The binder, a nanobody, covers a patch of strands and neighbouring loops on a carboxypeptidase regulatory-like domain-containing protein from Gimesia. All structures and outcomes here are computed, and none has been measured in an experiment.

Target sequence: MVSISRFSSQFLLFMIIFIALGCGQRGSDQPDLGYVQGTVTMDGKPFVGAIIVFSPENGRQSAGTLDENGKYELEYMHHSKGAKLGSHTIGFGTPTGETLAVPIPKKYLYGTETGLKAEVKPGNNSFDFSLKSK

Starting nanobody: EVQLVESGGGLVQAGGSLRLSCAASGFTISGSFMYWYRQAPGKEREWVAAIDNGGDTEYADSVKGRFTISRDNSKNTVYLQMNSLKPEDTAVYYCNVEKWTGDGTLLKYWGQGTQVTVSS

Backbone model:
């Protein structure tokens, strides 16, 4: 949730049109992001419940959870949709306290050289991955 | 048992300052990602600040220049220094920790929260 009050205190008002106040455009410490979604299969079936992680060459990663259809949508630091622009390496992990119906093959674990890559561009991005248990 | 315990909240006048602490037990915060979130009554929880395992920080636009997140690994504690507080900063503040294990599990813990109330 973002602090809101698009109805008040900004006196805002001058420039201040109505209602101004869509997205905050303030100079952000956050990098530019591209919106990322996609699907993941394991041996041709939806890969469910794992965390997919996009790790950029520099800076903070983005992650999403695979739903019952193997679909994911990335969040950057749990508060913004997307991932940093540029090259990413993809890996997978298990949420705390979960046992996945299909375990993540070691070759795809976050922190290893998975061989999975993507280039995130401005705007909308879609990346699908077809994994094999062997 | 893993615990995150927030403290340092309270009632303060607008323009004032508070320093929140999040003390971890049952694991070490070294190598972890640490976050502060807040939730005002009737609103969804929102992210406030982050500090990564290397000490790099990020802030929500609404708190930049006023809040500072820091960590002290030797005390197993994360801090949020809140200056120039405004009534709209009134919320329960939550500490959240994420840490990757060597076997690919993402450990994720939340604290119980501490109330911050800023009066005009």
């Amino acid at each position: 949730m973002v602090s809101i009050s698009r109805f008040s205190s900004q006196f805002l008002l001058f420039m201040i049109i109505f209602i101004a106040l869509g997205c905050g455009q303030r100079g952000s410490d956050q990098p530019d992001l591209g919106y990322v979604q996609g699907t993941v299969t394991m041996d041709g079936k939806p890969f469910v419940g794992a965390i997919i992680v996009f790790s950029p060459e520099n800076g903070r990663q983005s992650a999403g959870t695979l739903d019952e259809n193997g679909k994911y949508e990335l969040e950057y630091m749990h508060h913004s949709k997307g991932a940093k622009l540029g090259s990413h390496t993809i890996g997978f992990g298990t949420p705390t306290g979960e046992t996945l119906a299909v375990p993540i093959p070691k070759k795809y674990l976050y922190g290893t050289e998975t061989g999975l890559k993507a280039e995130v561009k401005p705007g909308n991005n879609s990346f699908d991955f077809s994994l094999k248990s062997k | 048992e893993v615990q995150l315990v927030e403290s340092g909240g309270g009632l303060v006048q607008a323009g004032g300052s508070l320093r929140l602490s999040c003390a971890a037990s049952g694991f070490t915060i070294s190598g972890s990602f640490m976050y502060w979130y807040r939730q005002a009554p009737g609103k969804e929880r929102e992210w406030v600040a982050a500090i990564d395992n290397g000490g790099d920080t990020e802030y929500a636009d609404s708190v930049k220049g006023r809040f500072t997140i820091s960590r002290d690994n030797s005390k197993n504690t994360v801090y949020l220094q809140m200056n120039s507080l405004k009534p709209e900063d009134t919320a329960v503040y939550y500490c959240n920790v994420e840490k990757w294990t060597g076997d690919g599990t993402l450990l994720k813990y939340w604290g119980q929260g501490t109330q911050v109330t800023v009066s005009s």

Numbering runs sequentially along each chain rather than by an antibody scheme. At the start, CDR2 faces the target's R60 and Y76, CDR1 and the framework meet its M77, H78 and H79, and CDR3 lies along its T94 and T96. Each trial swaps binder residues in the working design, the best so far, and is compared with it.

Trial 1 combines E98->L, D103->P and L106->S, and comes out far behind in the prediction. The model cannot place the variant reliably. Leucine cannot make E98's hydrogen bond to target H78, and serine offers little of L106's nonpolar contact with target I51, but no single swap can be blamed.

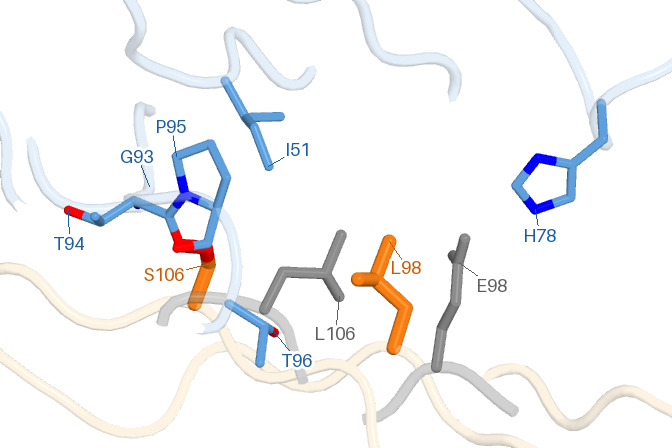
L106->S and E98->L near I51, H78, T94 and T96, with old side chains gray, new ones orange and target residues blue. These views use one predicted model apiece and draw its polar contacts as dashes; only those that persist from model to model count as bonds in the text.

Trial 2, with E58->D, G104->N and L106->E, lands far behind in the prediction, and its placement is uncertain. The shorter aspartate may not reach target R60 and Y76 as E58 does. Glutamate at 106 would also put a charge beside the target's nonpolar I51.

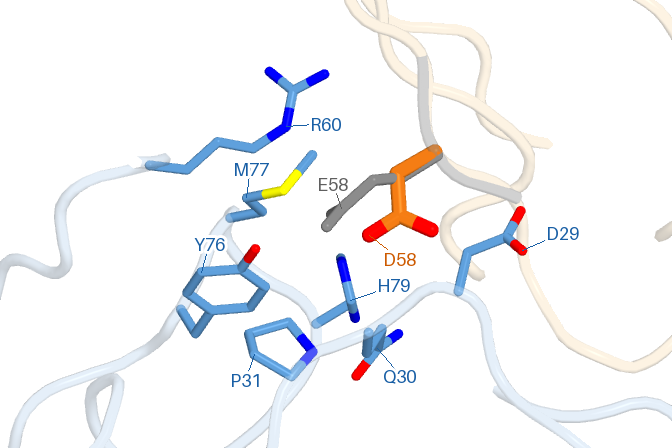
E58->D laid onto the earlier design's pose, near target R60, Y76 and M77.

In trial 3, I51->N, W100->L and G104->L together fall far behind in the prediction, with no dependable binding mode. Leucine lacks the broad ring that W100 lays against target V53, G93 and Y110. The binder's own I51 has no lasting target contact, though changing it could disturb the nanobody's fold.

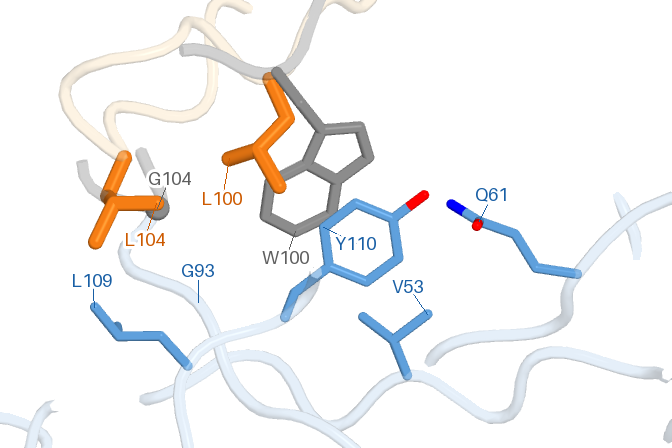
W100->L and G104->L laid onto the earlier design's pose, near target V53, G93, L109 and Y110.

Trial 4 makes D52->N, D56->I and D103->S, and the prediction puts it far behind. Again the docking is unresolved. Asparagine cannot keep D52's salt bridge to target R60, and D56, whose backbone bonds to that arginine, also loses its charge. Less acid around R60 is a plausible cause.

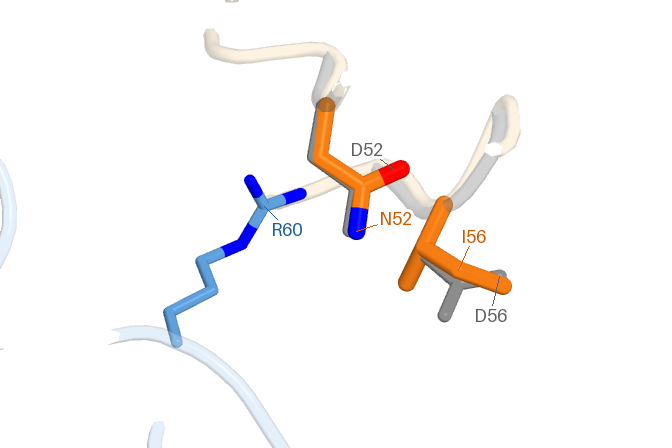
D56->I and D52->N laid onto the earlier design's pose, beside target R60.

Trial 5 is D103->L alone, which comes out about level in the prediction. Both side chains only graze target L109, so this CDR3 position appears to contribute little. The starting sequence remains the working design.

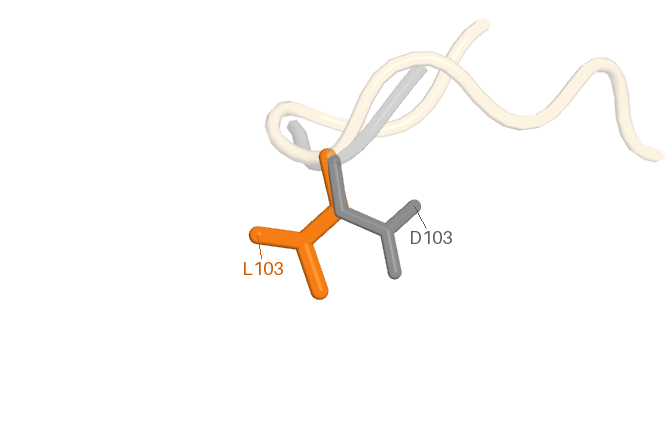
D103->L, with no target residue close enough to be drawn.

Trial 6 brings F33->E, Y35->H and E58->Y, and comes out ahead in the prediction. In CDR1, E33 forms a salt bridge to target R60 where F33 had no steady contact, while H35 only brushes target M77 and H78, which Y35 rested against. Y58 gives up the glutamate's salt bridge and lies against target D29, R60 and M77.

The binder shifts, bringing framework W47 onto target M77 and H78, while D56 loses its bond to R60 and E98 lets go of H78. Moving the acid to 33 may free 58 for an aromatic ring, though the credit cannot be divided. All three swaps enter the working design.

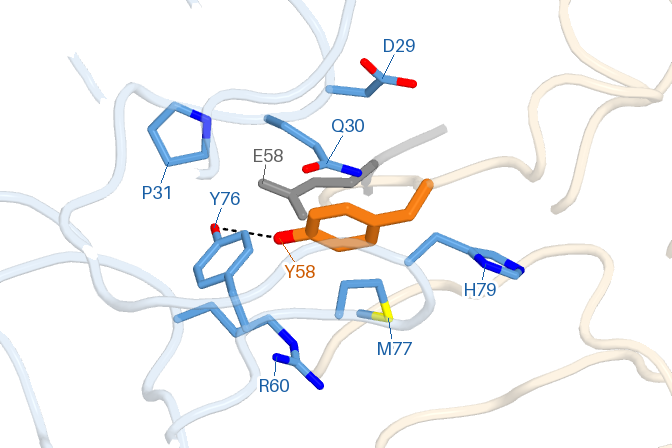
E58->Y among target D29, R60, Y76 and M77.

With G54->F, trial 7 moves ahead in the prediction. The CDR2 glycine makes no regular contact, whereas phenylalanine covers target G59 and R60, and binder H35 settles against target M77. An aromatic face suits both a glycine's exposed backbone and an arginine's flat, charged end, which may explain the gain. F54 is carried forward.

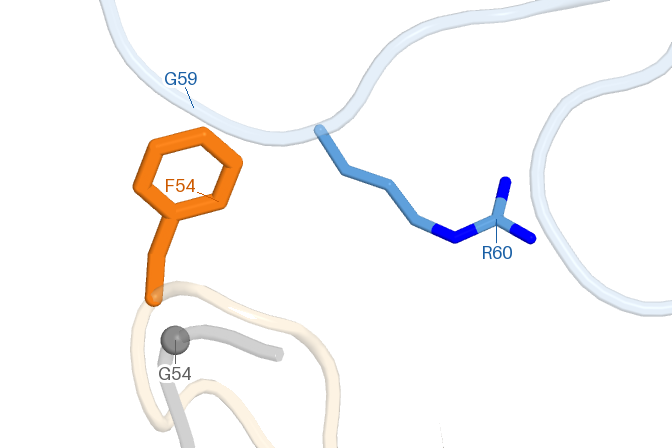
G54->F beside target G59 and R60.

Trial 8, the reversion Y58->E, comes out far behind in the prediction. In the working design, Y58 now nestles among target D29, Q30, Y76 and M77 and hydrogen-bonds to Y76. Glutamate keeps Q30 and M77 and bonds to target S80, but the binder shifts and F54 leaves R60. With E33 already serving the arginine, a ring seems more useful here than another acid.

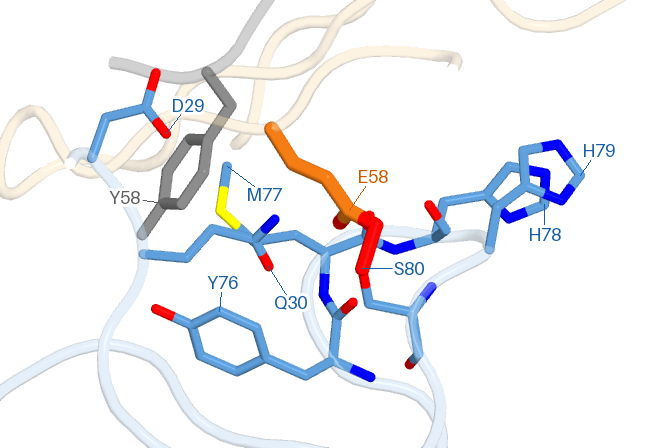
Y58->E near target D29, Q30, Y76, M77 and S80.

For trial 9 the swap is G104->A, and the prediction places it ahead. Alanine keeps the backbone hydrogen bond to target T94 and adds contact with target L109, although binder K108 loses its backbone bond to T96. The methyl group probably fills a small nonpolar space and may steady CDR3. A104 joins the working design.

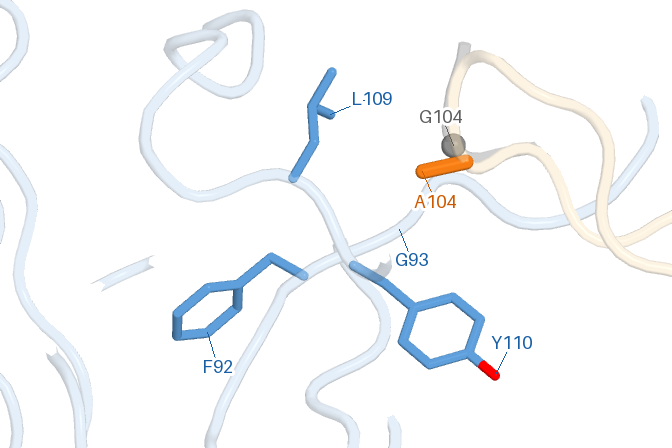
G104->A near target F92, G93, L109 and Y110.

Trial 10 makes A104->W and ends up far behind in the prediction. Tryptophan retains the contacts with target T94 and L109, reaches Y110 and hydrogen-bonds to its backbone, while binder L107 and K108 gain backbone bonds to T96. These contacts do not explain the result, though the large ring may be hard to accommodate without strain.

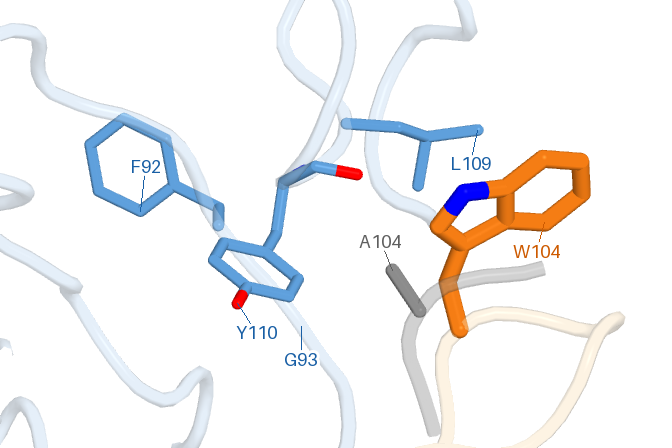
A104->W near target F92, G93, L109 and Y110.

L107->R, in trial 11, leaves the prediction essentially unchanged. Either residue merely skims target T96. Elsewhere, binder Y37 and T105 gain contacts with target H78 and T94, while F54 slips off R60 and binder Y59 loses its backbone bond to target D29. L107 stays.

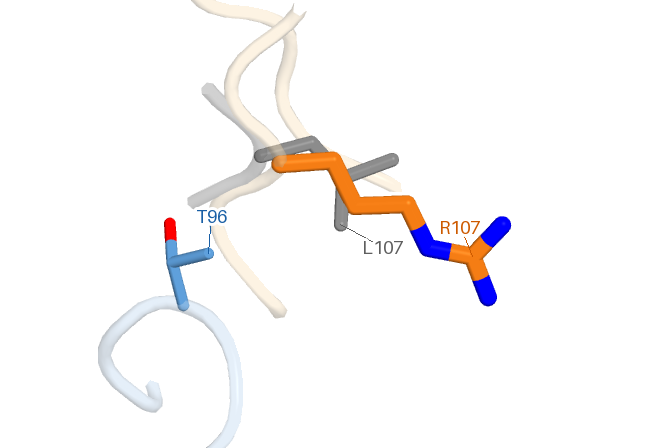
L107->R beside target T96.

Trial 12 tests Y58->A, which drops far behind in the prediction. Alanine hardly reaches target D29 and Q30, and loses Y76 and M77 altogether. Binder W47 also parts from M77, and Y59 from D29, suggesting that the tyrosine supports its neighbours' contacts as well as its own.

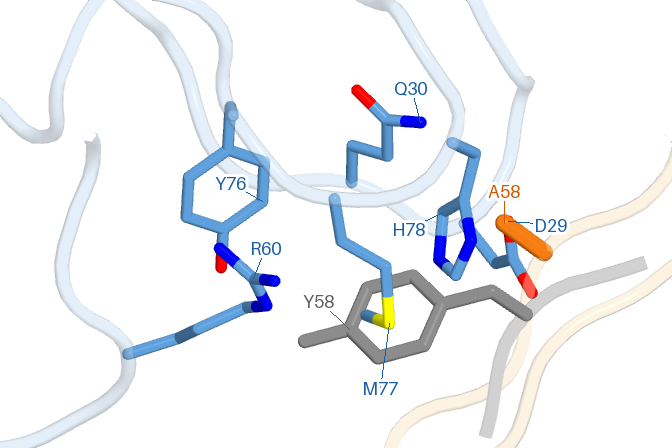
Y58->A near target D29, Q30, Y76 and M77.

In trial 13, A50->V comes out behind in the prediction. Both CDR2 residues touch target M77, so the extra bulk brings no new partner, and binder Y59's backbone bond to target D29 disappears. The branched valine may crowd a spot that alanine already fills.

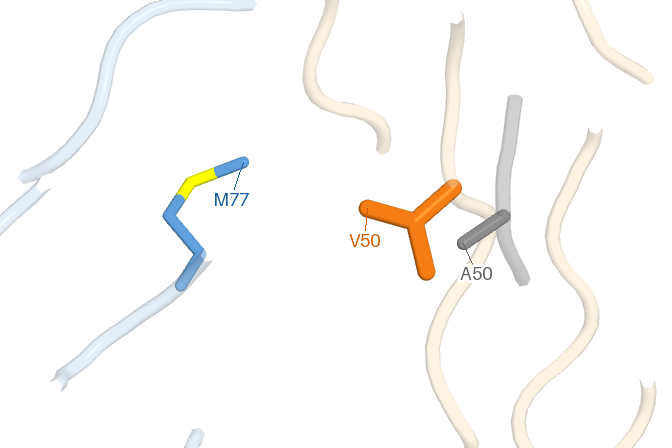
A50->V against target M77.

Trial 14 groups Y58->F, Y59->M and L106->V, and trails far behind in the prediction. No trustworthy complex emerges. Phenylalanine lacks the hydroxyl for bonding to target Y76, and valine has less reach toward target I51. Binder Y59 bonds to D29 through its backbone, so methionine's effect is unclear, and the causes cannot be separated.

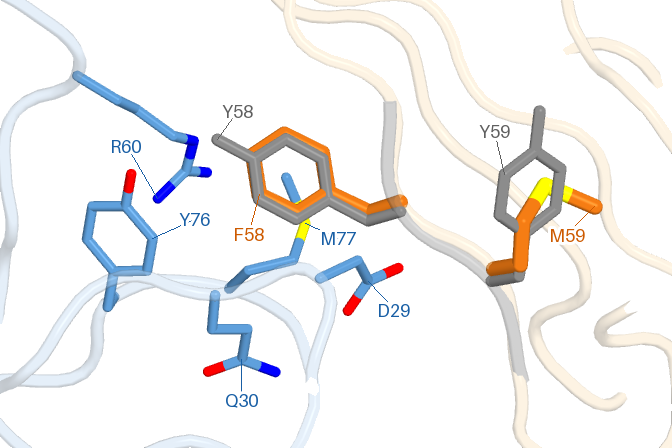
Y58->F and Y59->M laid onto the earlier design's pose, near target D29, Q30, Y76 and M77.

Trial 15 applies M34->S, W100->F and T101->D, and comes out ahead in the prediction. F100 keeps the tryptophan's contacts with target I51, V53 and Y110 but gives up G93. Binder K108 comes to rest on target T96, while L106 loses a backbone-to-backbone bond there. Positions 34 and 101 have no steady target contact before or after, so the contacts leave the gain unexplained. All three swaps are kept.

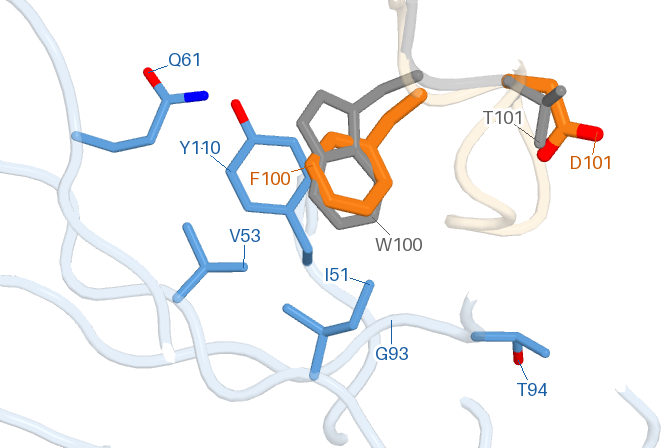
W100->F and T101->D near target I51, V53, G93 and Y110.

This design is the best overall, far ahead of the start in the prediction and with a confidently modelled interface. It carries F33->E, M34->S, Y35->H, G54->F, E58->Y, W100->F, T101->D and G104->A.

Final nanobody: EVQLVESGGGLVQAGGSLRLSCAASGFTISGSESHWYRQAPGKEREWVAAIDNFGDTYYADSVKGRFTISRDNSKNTVYLQMNSLKPEDTAVYYCNVEKFDGDATLLKYWGQGTQVTVSS

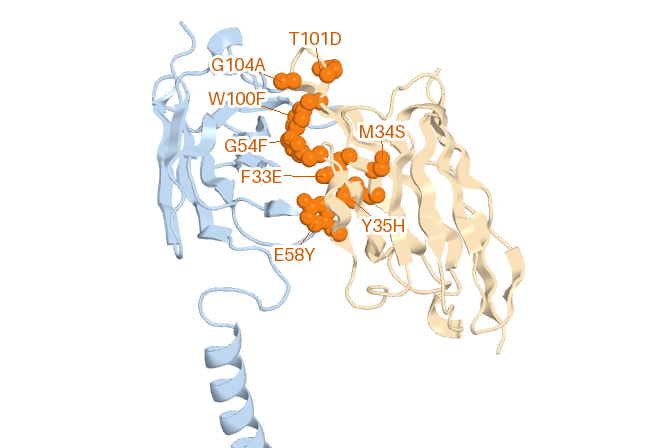
The whole final complex, target pale blue and binder pale orange, with side chains that differ from the start as orange spheres.

Around the target's R60, the predictions favor an acid at binder position 33 and an aromatic ring at 54, with D52 alongside. At the target's Y76 and M77, they favor tyrosine at 58, flanked by H35, W47 and a small alanine at 50. In CDR3, they favor an aromatic at 100 against target I51, V53 and Y110, alanine at 104 against L109, and backbone hydrogen bonds to T94 and T96. Leucine at 106 appears worth keeping, although it is only ever replaced alongside other swaps.

The predictions argue against glutamate or alanine at 58 in this arrangement, valine at 50 and tryptophan at 104, and less conclusively against removing the acids near R60. Positions 103 and 107 tolerate the single swaps tried, with no predicted benefit.